Substitutions in a minibinder against a Streptomyces flavoprotein domain-containing protein

Target sequence: MTPQVLYLIACAAGPTQRDVLPKAEAMLVAPLSCTSLNKWANGIADTLAIGLVSEGVNMGVPVLAMPYFNQAQGRQPAVPRSVADLRAQNVKYLDGPAGYELHPPKQGAPAAFPWERALRALEEVVSG

Starting binder sequence: MNREILVKFLSKFFEIFEDLDDKGKVDEDDVAKFLKEVKKDGKELSKAYKIILIGAIMELIEKLKDKGYDKLAEEFNDFLDELENEVKKEQ

The predicted pose of the binder on its target:
């Protein structure tokens, strides 16, 4: 599975050219692939998005992540370890009924990804 | 307040990202049509939602360059510059 990287929801700061996403009040990583999850948790910041969220976590920016991958990928032993590592860094991992419940193999539905739920979670963090 | 517009865009970005990541290619006319839609409706978004759109566009530009779609990436980059200026004006 190729990683899906649609990231970086920032709610504040003045825009500047390329060397800046605006200084974020919060960041949302969605959808987060199994590969990107494991790379992120292991400090492998080899994409723009993972690099930015890794910096954000280290700077104390609230970071949320909503996974998108199947249940078989979720049973990979590295996944529970990666999730635990991200949560230990105060990343809000949006799984389950309040986030994305992993789908059975071959039953993914990208069109049904719950963007409204992800955006509401981000907005709550910014408002609160 | 334009959550529906942003959700529509994010869903399309997801589709395009999957094509680039899984197939290594996209339908250039479809992506160009999407850019026209983003140019038309993206400026109607609130400041906060424009910032989210900027993030999605930056990721798309990186993926397009990675797969050899430099001209499309430049077109999105030109709009990214416009969108950043819109956000700056809205202080």
């Amino acid at each position: 599975m190729t990683p899906q990287v649609l990231y970086l929801i920032a709610c504040a700061a003045g825009p500047t050219q390329r060397d800046v996403l605006p200084k974020a009040e919060a960041m949302l990583v969605a959808p987060l692939s199994c590969t990107s999850l494991n790379k992120w948790a292991n400090g492998i910041a080899d994409t723009l998005a993972i690099g930015l969220v890794s910096e954000g976590v280290n700077m104390g920016v609230p970071v949320l992540a909503m996974p998108y991958f199947n249940q078989a990928q979720g049973r990979q032993p590295a996944v529970p370890r990666s999730v635990a590592d991200l949560r230990a860094q105060n990343v809000k991992y949006l799984d389950g009924p309040a986030g994305y419940e992993l789908h059975p193999p071959k039953q993914g539905a990208p069109a049904a990804f719950p963007w409204e739920r992800a955006l509401r979670a981000l907005e709550e963090v910014v408002s609160g | 307040m334009n959550r529906e517009i942003l959700v529509k865009f994010l869903s399309k970005f997801f589709e395009i990202f999957e094509d680039l990541d899984d197939k290594g290619k996209v339908d250039e006319d479809d992506v160009a049509k999407f850019l026209k839609e983003v140019k038309k409706d993206g400026k109607e978004l609130s400041k906060a939602y424009k910032i989210i759109l900027i993030g999605a566009i930056m990721e798309l530009i990186e993926k397009l360059k990675d797969k050899g779609y430099d001209k499309l990436a430049e077109e999105f980059n030109d709009f990214l510059d416009e969108l950043e200026n819109e956000v700056k004006k809205e202080q």

All structures and effects here are computed by comparing predicted interfaces, and none is measured.

1. Do L10->S, I52->E and L80->T render the binder less effective at binding the target? Prediction: Yes, less effective. In binder helix 1, serine keeps target W115 but no longer reaches L119, while in helix 4, threonine loses target R18. In helix 3, E52 hydrogen-bonds to the backbone of target I9 but brings a charge beside nonpolar L8 and I9, which may be costly. The starting design remains the parent sequence.

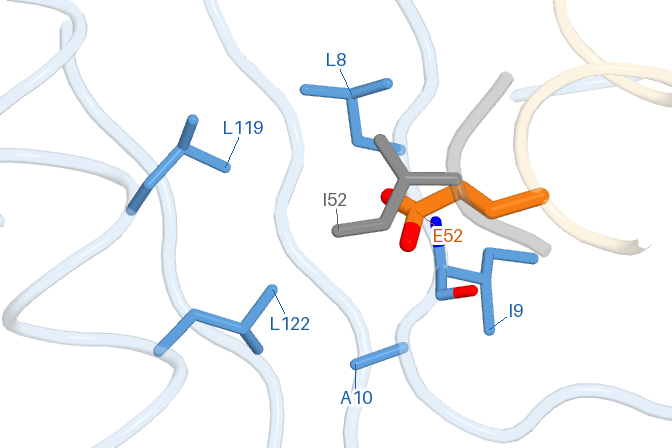
I52->E is shown near target L8, I9 and A10, with the old side chain gray, the new one orange and target residues blue. In every panel, a dashed line is a polar contact in that particular model; some don't hold up in repeat predictions, and the text doesn't count them.

2. Are F17->N and K63->A likely to make the binder stickier toward the target? Prediction: Yes, likely stickier. Binder position 17, in helix 1, gives up its contact with target L6 and only grazes Y7, while position 63 loses a faint touch on target P3. These losses do not explain the gain, though the binder also repositions, perhaps into a better fit. This mutant becomes the parent sequence.

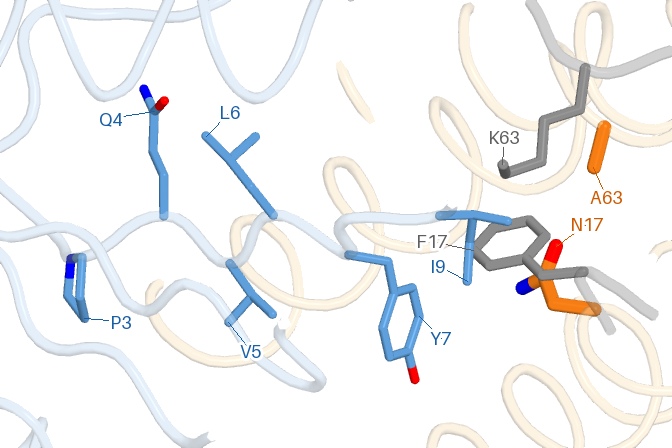
F17->N and K63->A are shown with target P3, L6 and Y7.

3. What is the binding consequence of L10->M with Y49->F? Prediction: Decline, and a large one. Methionine keeps target Y7 and W115 but loses L119 and a backbone hydrogen bond to Y7. In binder helix 3, phenylalanine still rests against target E123 but lacks the hydroxyl that hydrogen-bonded to it. Either loss could matter, and the parent sequence is kept.

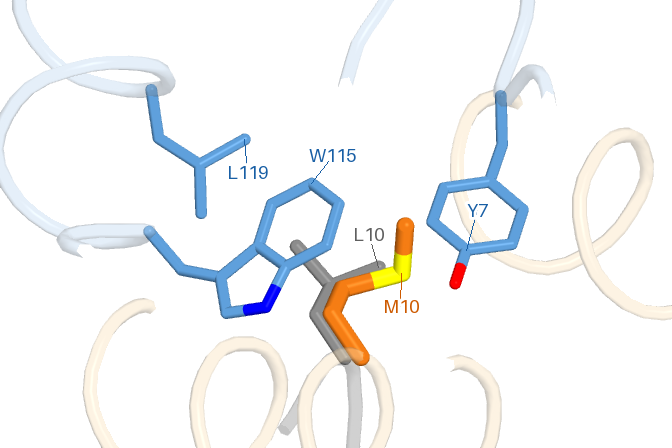
L10->M is shown with target Y7, W115 and L119.

4. Do L6->K, M58->W and E59->T make the binder less effective? Prediction: Yes, far less effective. Binder L6 lay against target L119, a nonpolar partner that lysine hardly reaches. The binder moves, with W58 meeting target L48 and L52, and T59 hydrogen-bonding to the backbone of target Y7. These additions apparently cannot offset the disruption, so none is retained.

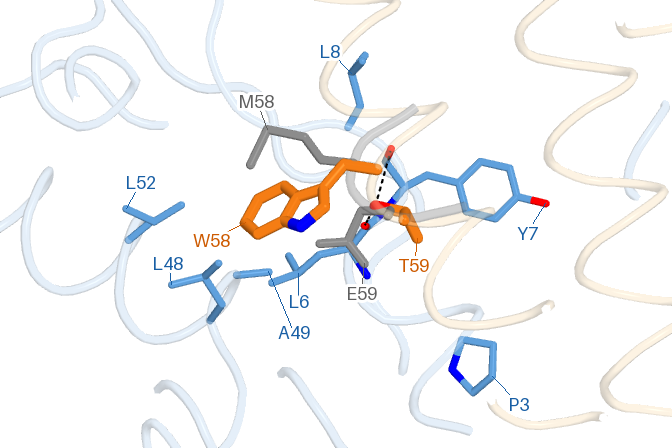
M58->W and E59->T are shown with target L6, Y7, L48 and L52.

5. Are N17->T, D22->E and I52->V likely to make the binder stickier? Prediction: Yes, likely stickier. Neither T17 nor E22 holds a lasting target contact. As the binder resettles, position 52 leaves target L122 for L6 and L8, and binder F13 moves from target Y7 to A10 and W115. Valine may suit that nonpolar strand, although its effect is not isolated. All three substitutions enter the parent sequence.

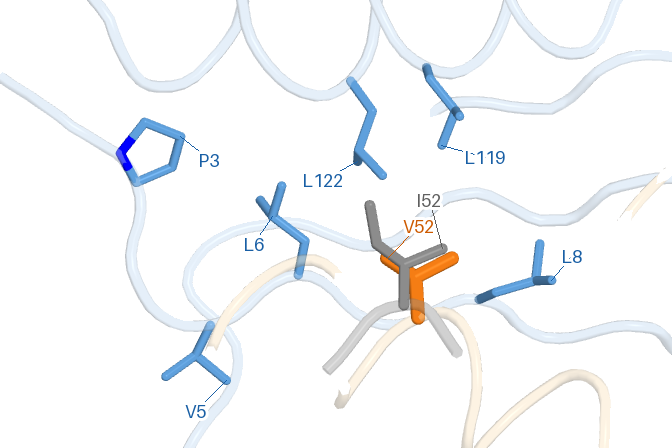
I52->V is shown with target L6, L8 and L122.

6. What verdict describes the binding effect of R3->H, E18->S and D81->E? Prediction: None, or nearly so. In binder helix 1, histidine gives up a salt bridge to target E123 but also removes a positive charge near target R120, so the effects may cancel. S18 still contacts target P110. E81 loses the salt bridge to target R18, which therefore seems dispensable. The parent sequence is unchanged.

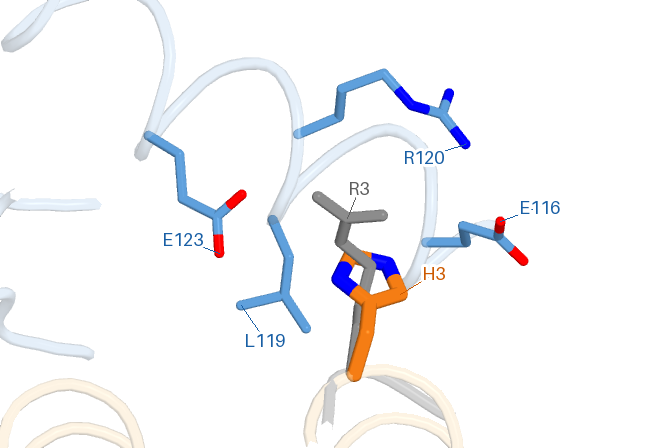
R3->H is shown with target E116, L119, R120 and E123.

7. Do E18->P, E62->S and E84->D leave the binder less effective? Prediction: Yes, much less effective. P18 loses target P110, and the shorter D84 loses both the salt bridge to target R18 and the contact with V20. Position 62 has no stable partner before or after. The binder shifts, possibly because proline, which cannot donate a backbone hydrogen bond, distorts helix 1. The mutant is discarded.

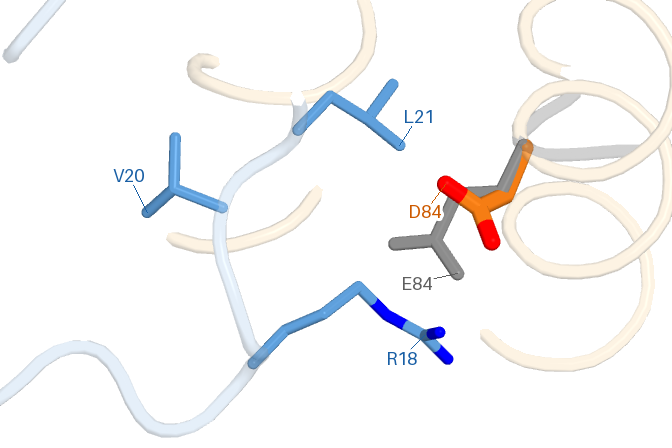
E84->D is shown with target R18, V20 and L21.

8. Are M1->F, I51->T and Q91->A likely to make the binder stickier? Prediction: No, likely far less sticky. In helix 3, binder I51 nestled against target V5, Y7 and P22, whereas the smaller, more polar threonine only skims A10, C11 and A12 in an altered pose. The binder's ends also release target E123 and P22. Lost hydrophobic packing is a plausible cause, and the parent sequence stands.

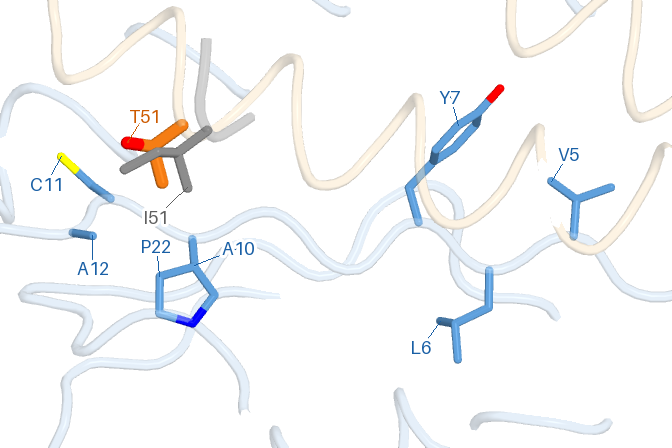
I51->T is shown with target V5, Y7, A10, C11, A12 and P22.

9. How do S11->Q and E62->Q affect binding? Prediction: Negligibly. Glutamine at binder position 11 lies against target W115, which serine only brushed, and Q62 gains a faint contact with target A13. Both positions probably sit at the rim of the interface, where extra contact adds little. Neither substitution is carried forward.

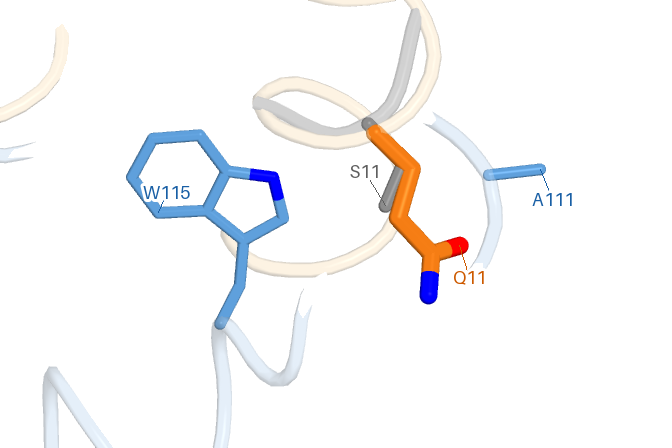
S11->Q is shown with target A111 and W115.

10. Do L10->V, F14->I and N77->E render the binder less effective? Prediction: Yes, far less effective. The mutant cannot be placed reliably on the target, so its contacts are unknown. In the parent sequence, binder L10 covers target W115 and L119, F14 sits among target P31, Y68, P110, F113 and W115, and N77 hydrogen-bonds to target R18. Smaller, beta-branched side chains may fill the hydrophobic patch poorly. The parent sequence is kept.

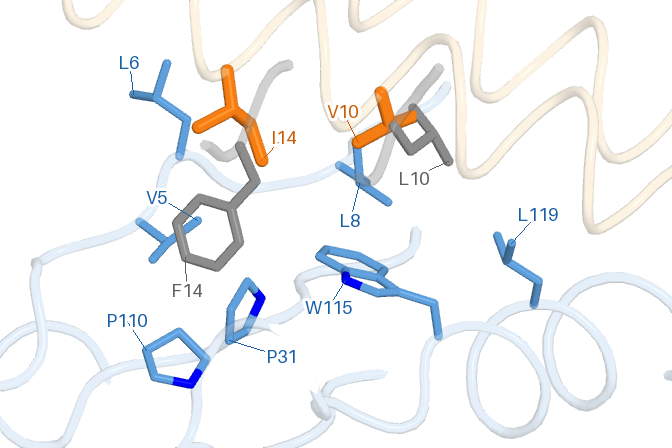
F14->I and L10->V are shown with target P31, P110, W115 and L119.

11. Are D21->E, Y49->H and E84->K likely to make the binder stickier? Prediction: No, likely much less sticky. The binder shifts and E21 reaches target P3 and Q4, but H49 loses the hydrogen bond to target E123, as phenylalanine did. K84 replaces an acid that paired with target R18 with a like charge, which could add repulsion. The mutant is set aside.

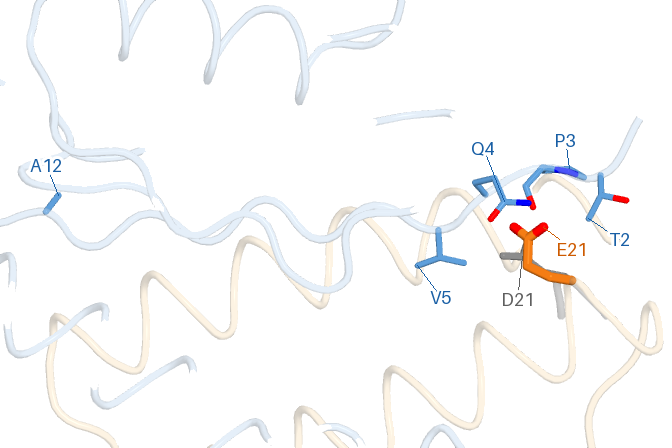
D21->E is shown with target T2, P3 and Q4.

12. What word sums up the binding effect of S11->M, E59->P and E84->I? Prediction: None to speak of. M11 contacts target A111 and W115, while P59 trades target A10 and A12, including a backbone hydrogen bond, for C11. I84 keeps target V20 without the R18 salt bridge, and binder F13 loses target A10 and W115. The lost contacts thus appear replaceable, perhaps offset by the new ones. The parent sequence stays.

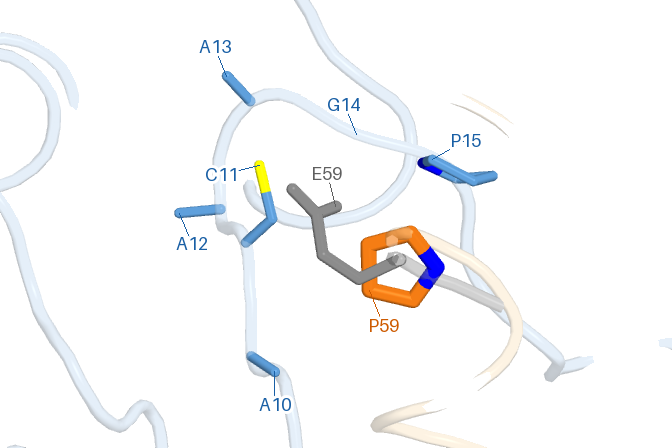
E59->P is shown with target A10, C11 and A12.

13. Do L10->T, D21->A and A48->F make the binder less effective? Prediction: Yes, far less effective. T10 loses target L119 and the backbone hydrogen bond to W115, while A21 picks up target Q4. In helix 3, binder A48 sat against target Q4 and L6, close enough for a backbone-to-backbone hydrogen bond with Q4. Phenylalanine, possibly too bulky there, instead meets target L122, E123 and V126 as the binder moves. Nothing is retained.

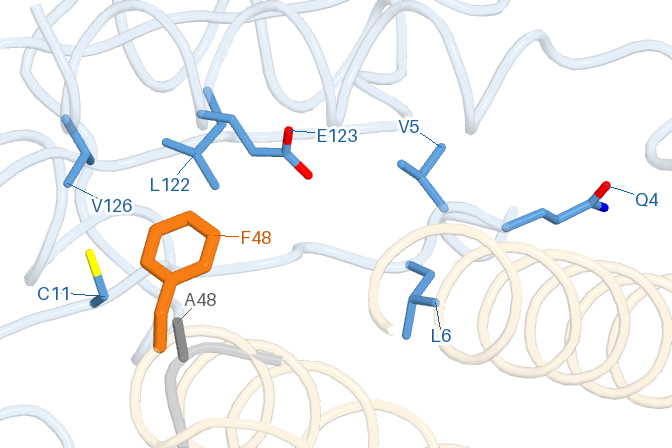
A48->F is shown with target Q4, L6, L122, E123 and V126.

14. Are R3->N, L10->P and D21->A likely to make the binder stickier? Prediction: No, likely far less sticky. No dependable binding arrangement emerges. Binder R3 proved replaceable earlier and D21 had no lasting target contact, so suspicion falls on proline, which removes the leucine facing target W115 and L119 and may kink helix 1. The parent sequence is unchanged.

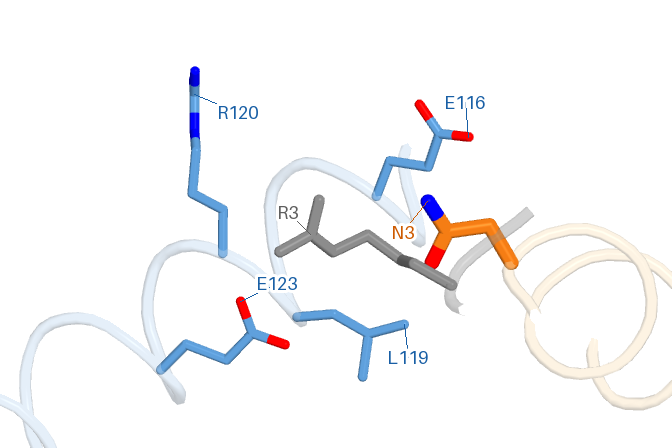
R3->N is shown with target E116, L119, R120 and E123.

15. Describe the binding consequence of F13->I, F14->T and E84->I. Prediction: Decline, by a wide margin. I13 loses target A10 and W115, and I84 loses target R18 and V20. T14 keeps target P110 and hydrogen-bonds to W115 but abandons P31, Y68 and F113. Mutant 12 tolerated both E84->I and the loss of F13's contacts, making the missing F14 ring the likeliest cause. The mutant is discarded.

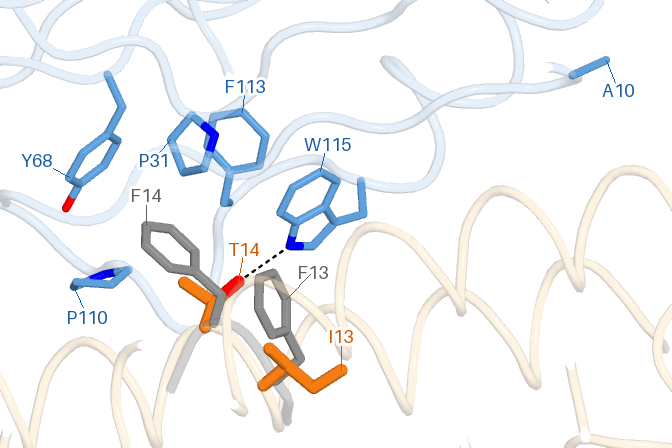
F14->T and F13->I are shown with target A10, P31, Y68, P110, F113 and W115.

16. Do L10->E, E59->Y and N77->L render the binder less effective? Prediction: Yes, much less effective. E10 places an acid against target W115 and loses L119, probably a poor match for that hydrophobic surface. As the binder shifts, Y59 leaves target A10 and A12 for Q4 and Y7, and L77 can no longer hydrogen-bond to target R18. The parent sequence stands.

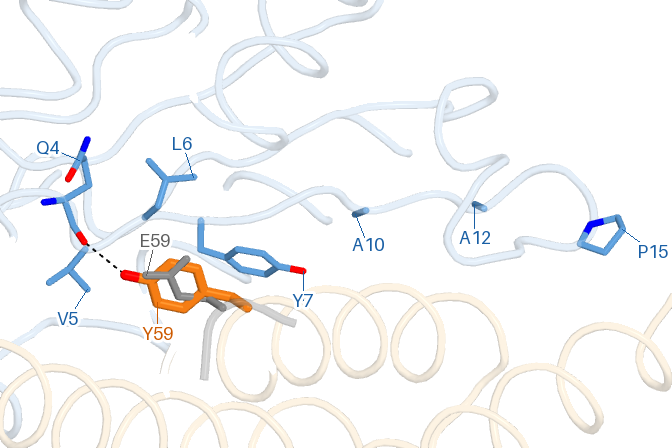
E59->Y is shown with target Q4, Y7, A10 and A12.

17. Are K47->R, E59->F and E84->Q likely to make the binder stickier? Prediction: No, likely far less sticky. Position 47 makes only glancing target contacts either way, and Q84 loses target R18 and V20. F59 moves from target A10 and A12 to Y7, L8 and A49, and binder A48 leaves target Q4. As with tyrosine, a ring at position 59 may draw helix 3 out of place. The mutant is not kept.

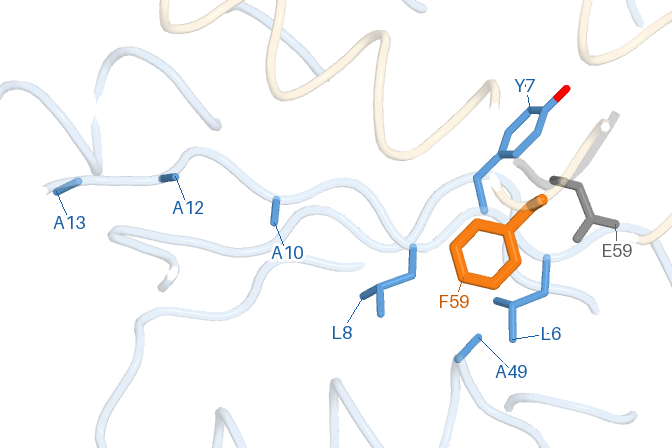
E59->F is shown with target Y7, L8, A10, A12 and A49.

18. What is the binding consequence of L10->Y, A48->Y and L80->Q? Prediction: Decline, and a steep one. Y10 contacts target I9 and W115 but loses L119, and Q80 loses target R18. In the shifted complex, Y48 sits by target C11 instead of Q4 and L6, again suggesting that an aromatic ring does not fit alanine's site. The parent sequence is kept.

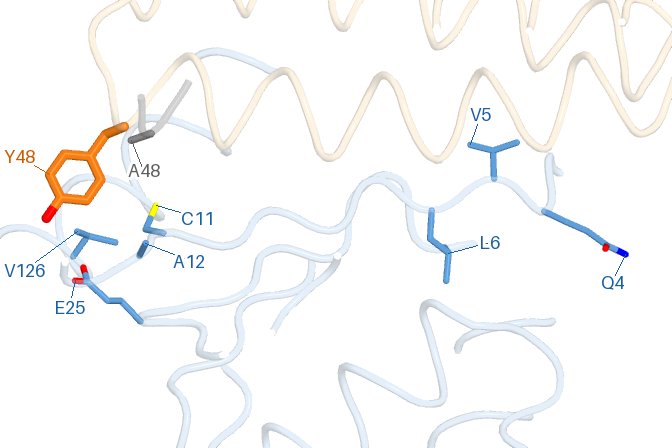
A48->Y is shown with target Q4, L6 and C11.

The best design overall is mutant 5, predicted to bind far better than the start, with a confidently modelled interface. Its net substitutions are F17->T, D22->E, I52->V and K63->A.

Final binder sequence: MNREILVKFLSKFFEITEDLDEKGKVDEDDVAKFLKEVKKDGKELSKAYKIVLIGAIMELIEALKDKGYDKLAEEFNDFLDELENEVKKEQ

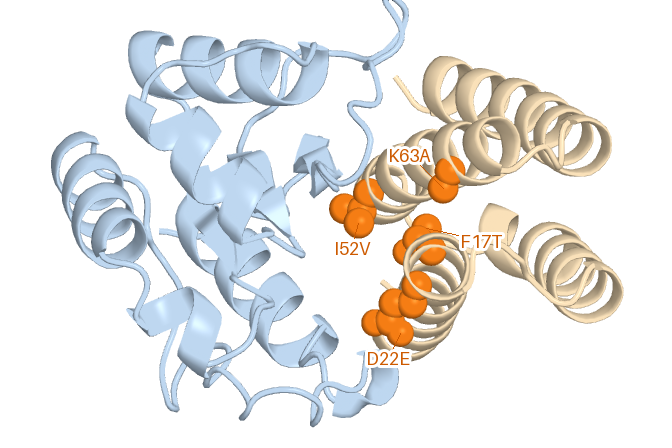
The final complex is shown with the target pale blue, the binder pale orange and the side chains that differ from the start as orange spheres.

Against this target, the predictions favor a hydrophobic face on binder helix 1: L6 against target L119, V7 against W115, L10 across both, and an aromatic F14 among target P31, Y68, P110, F113 and W115. Every mutant replacing L10 or F14 fares worse, although each also carries other substitutions.

In helix 3, they favor a small A48 beside target Q4, nonpolar I51 and V52 along the target strand from V5 to L8, and Y49 hydrogen-bonded to target E123. Helix 4 meets target R18 and V20, where mutants replacing binder N77 or L80 fare worse, while the salt bridge from either D81 or E84 appears expendable. Binder positions 11 and 62 seem tolerant. The predictions argue against aromatic rings at binder positions 48 and 59, proline within helix 1, and polar or charged replacements for the hydrophobic residues at 6, 10, 14, 51 and 52.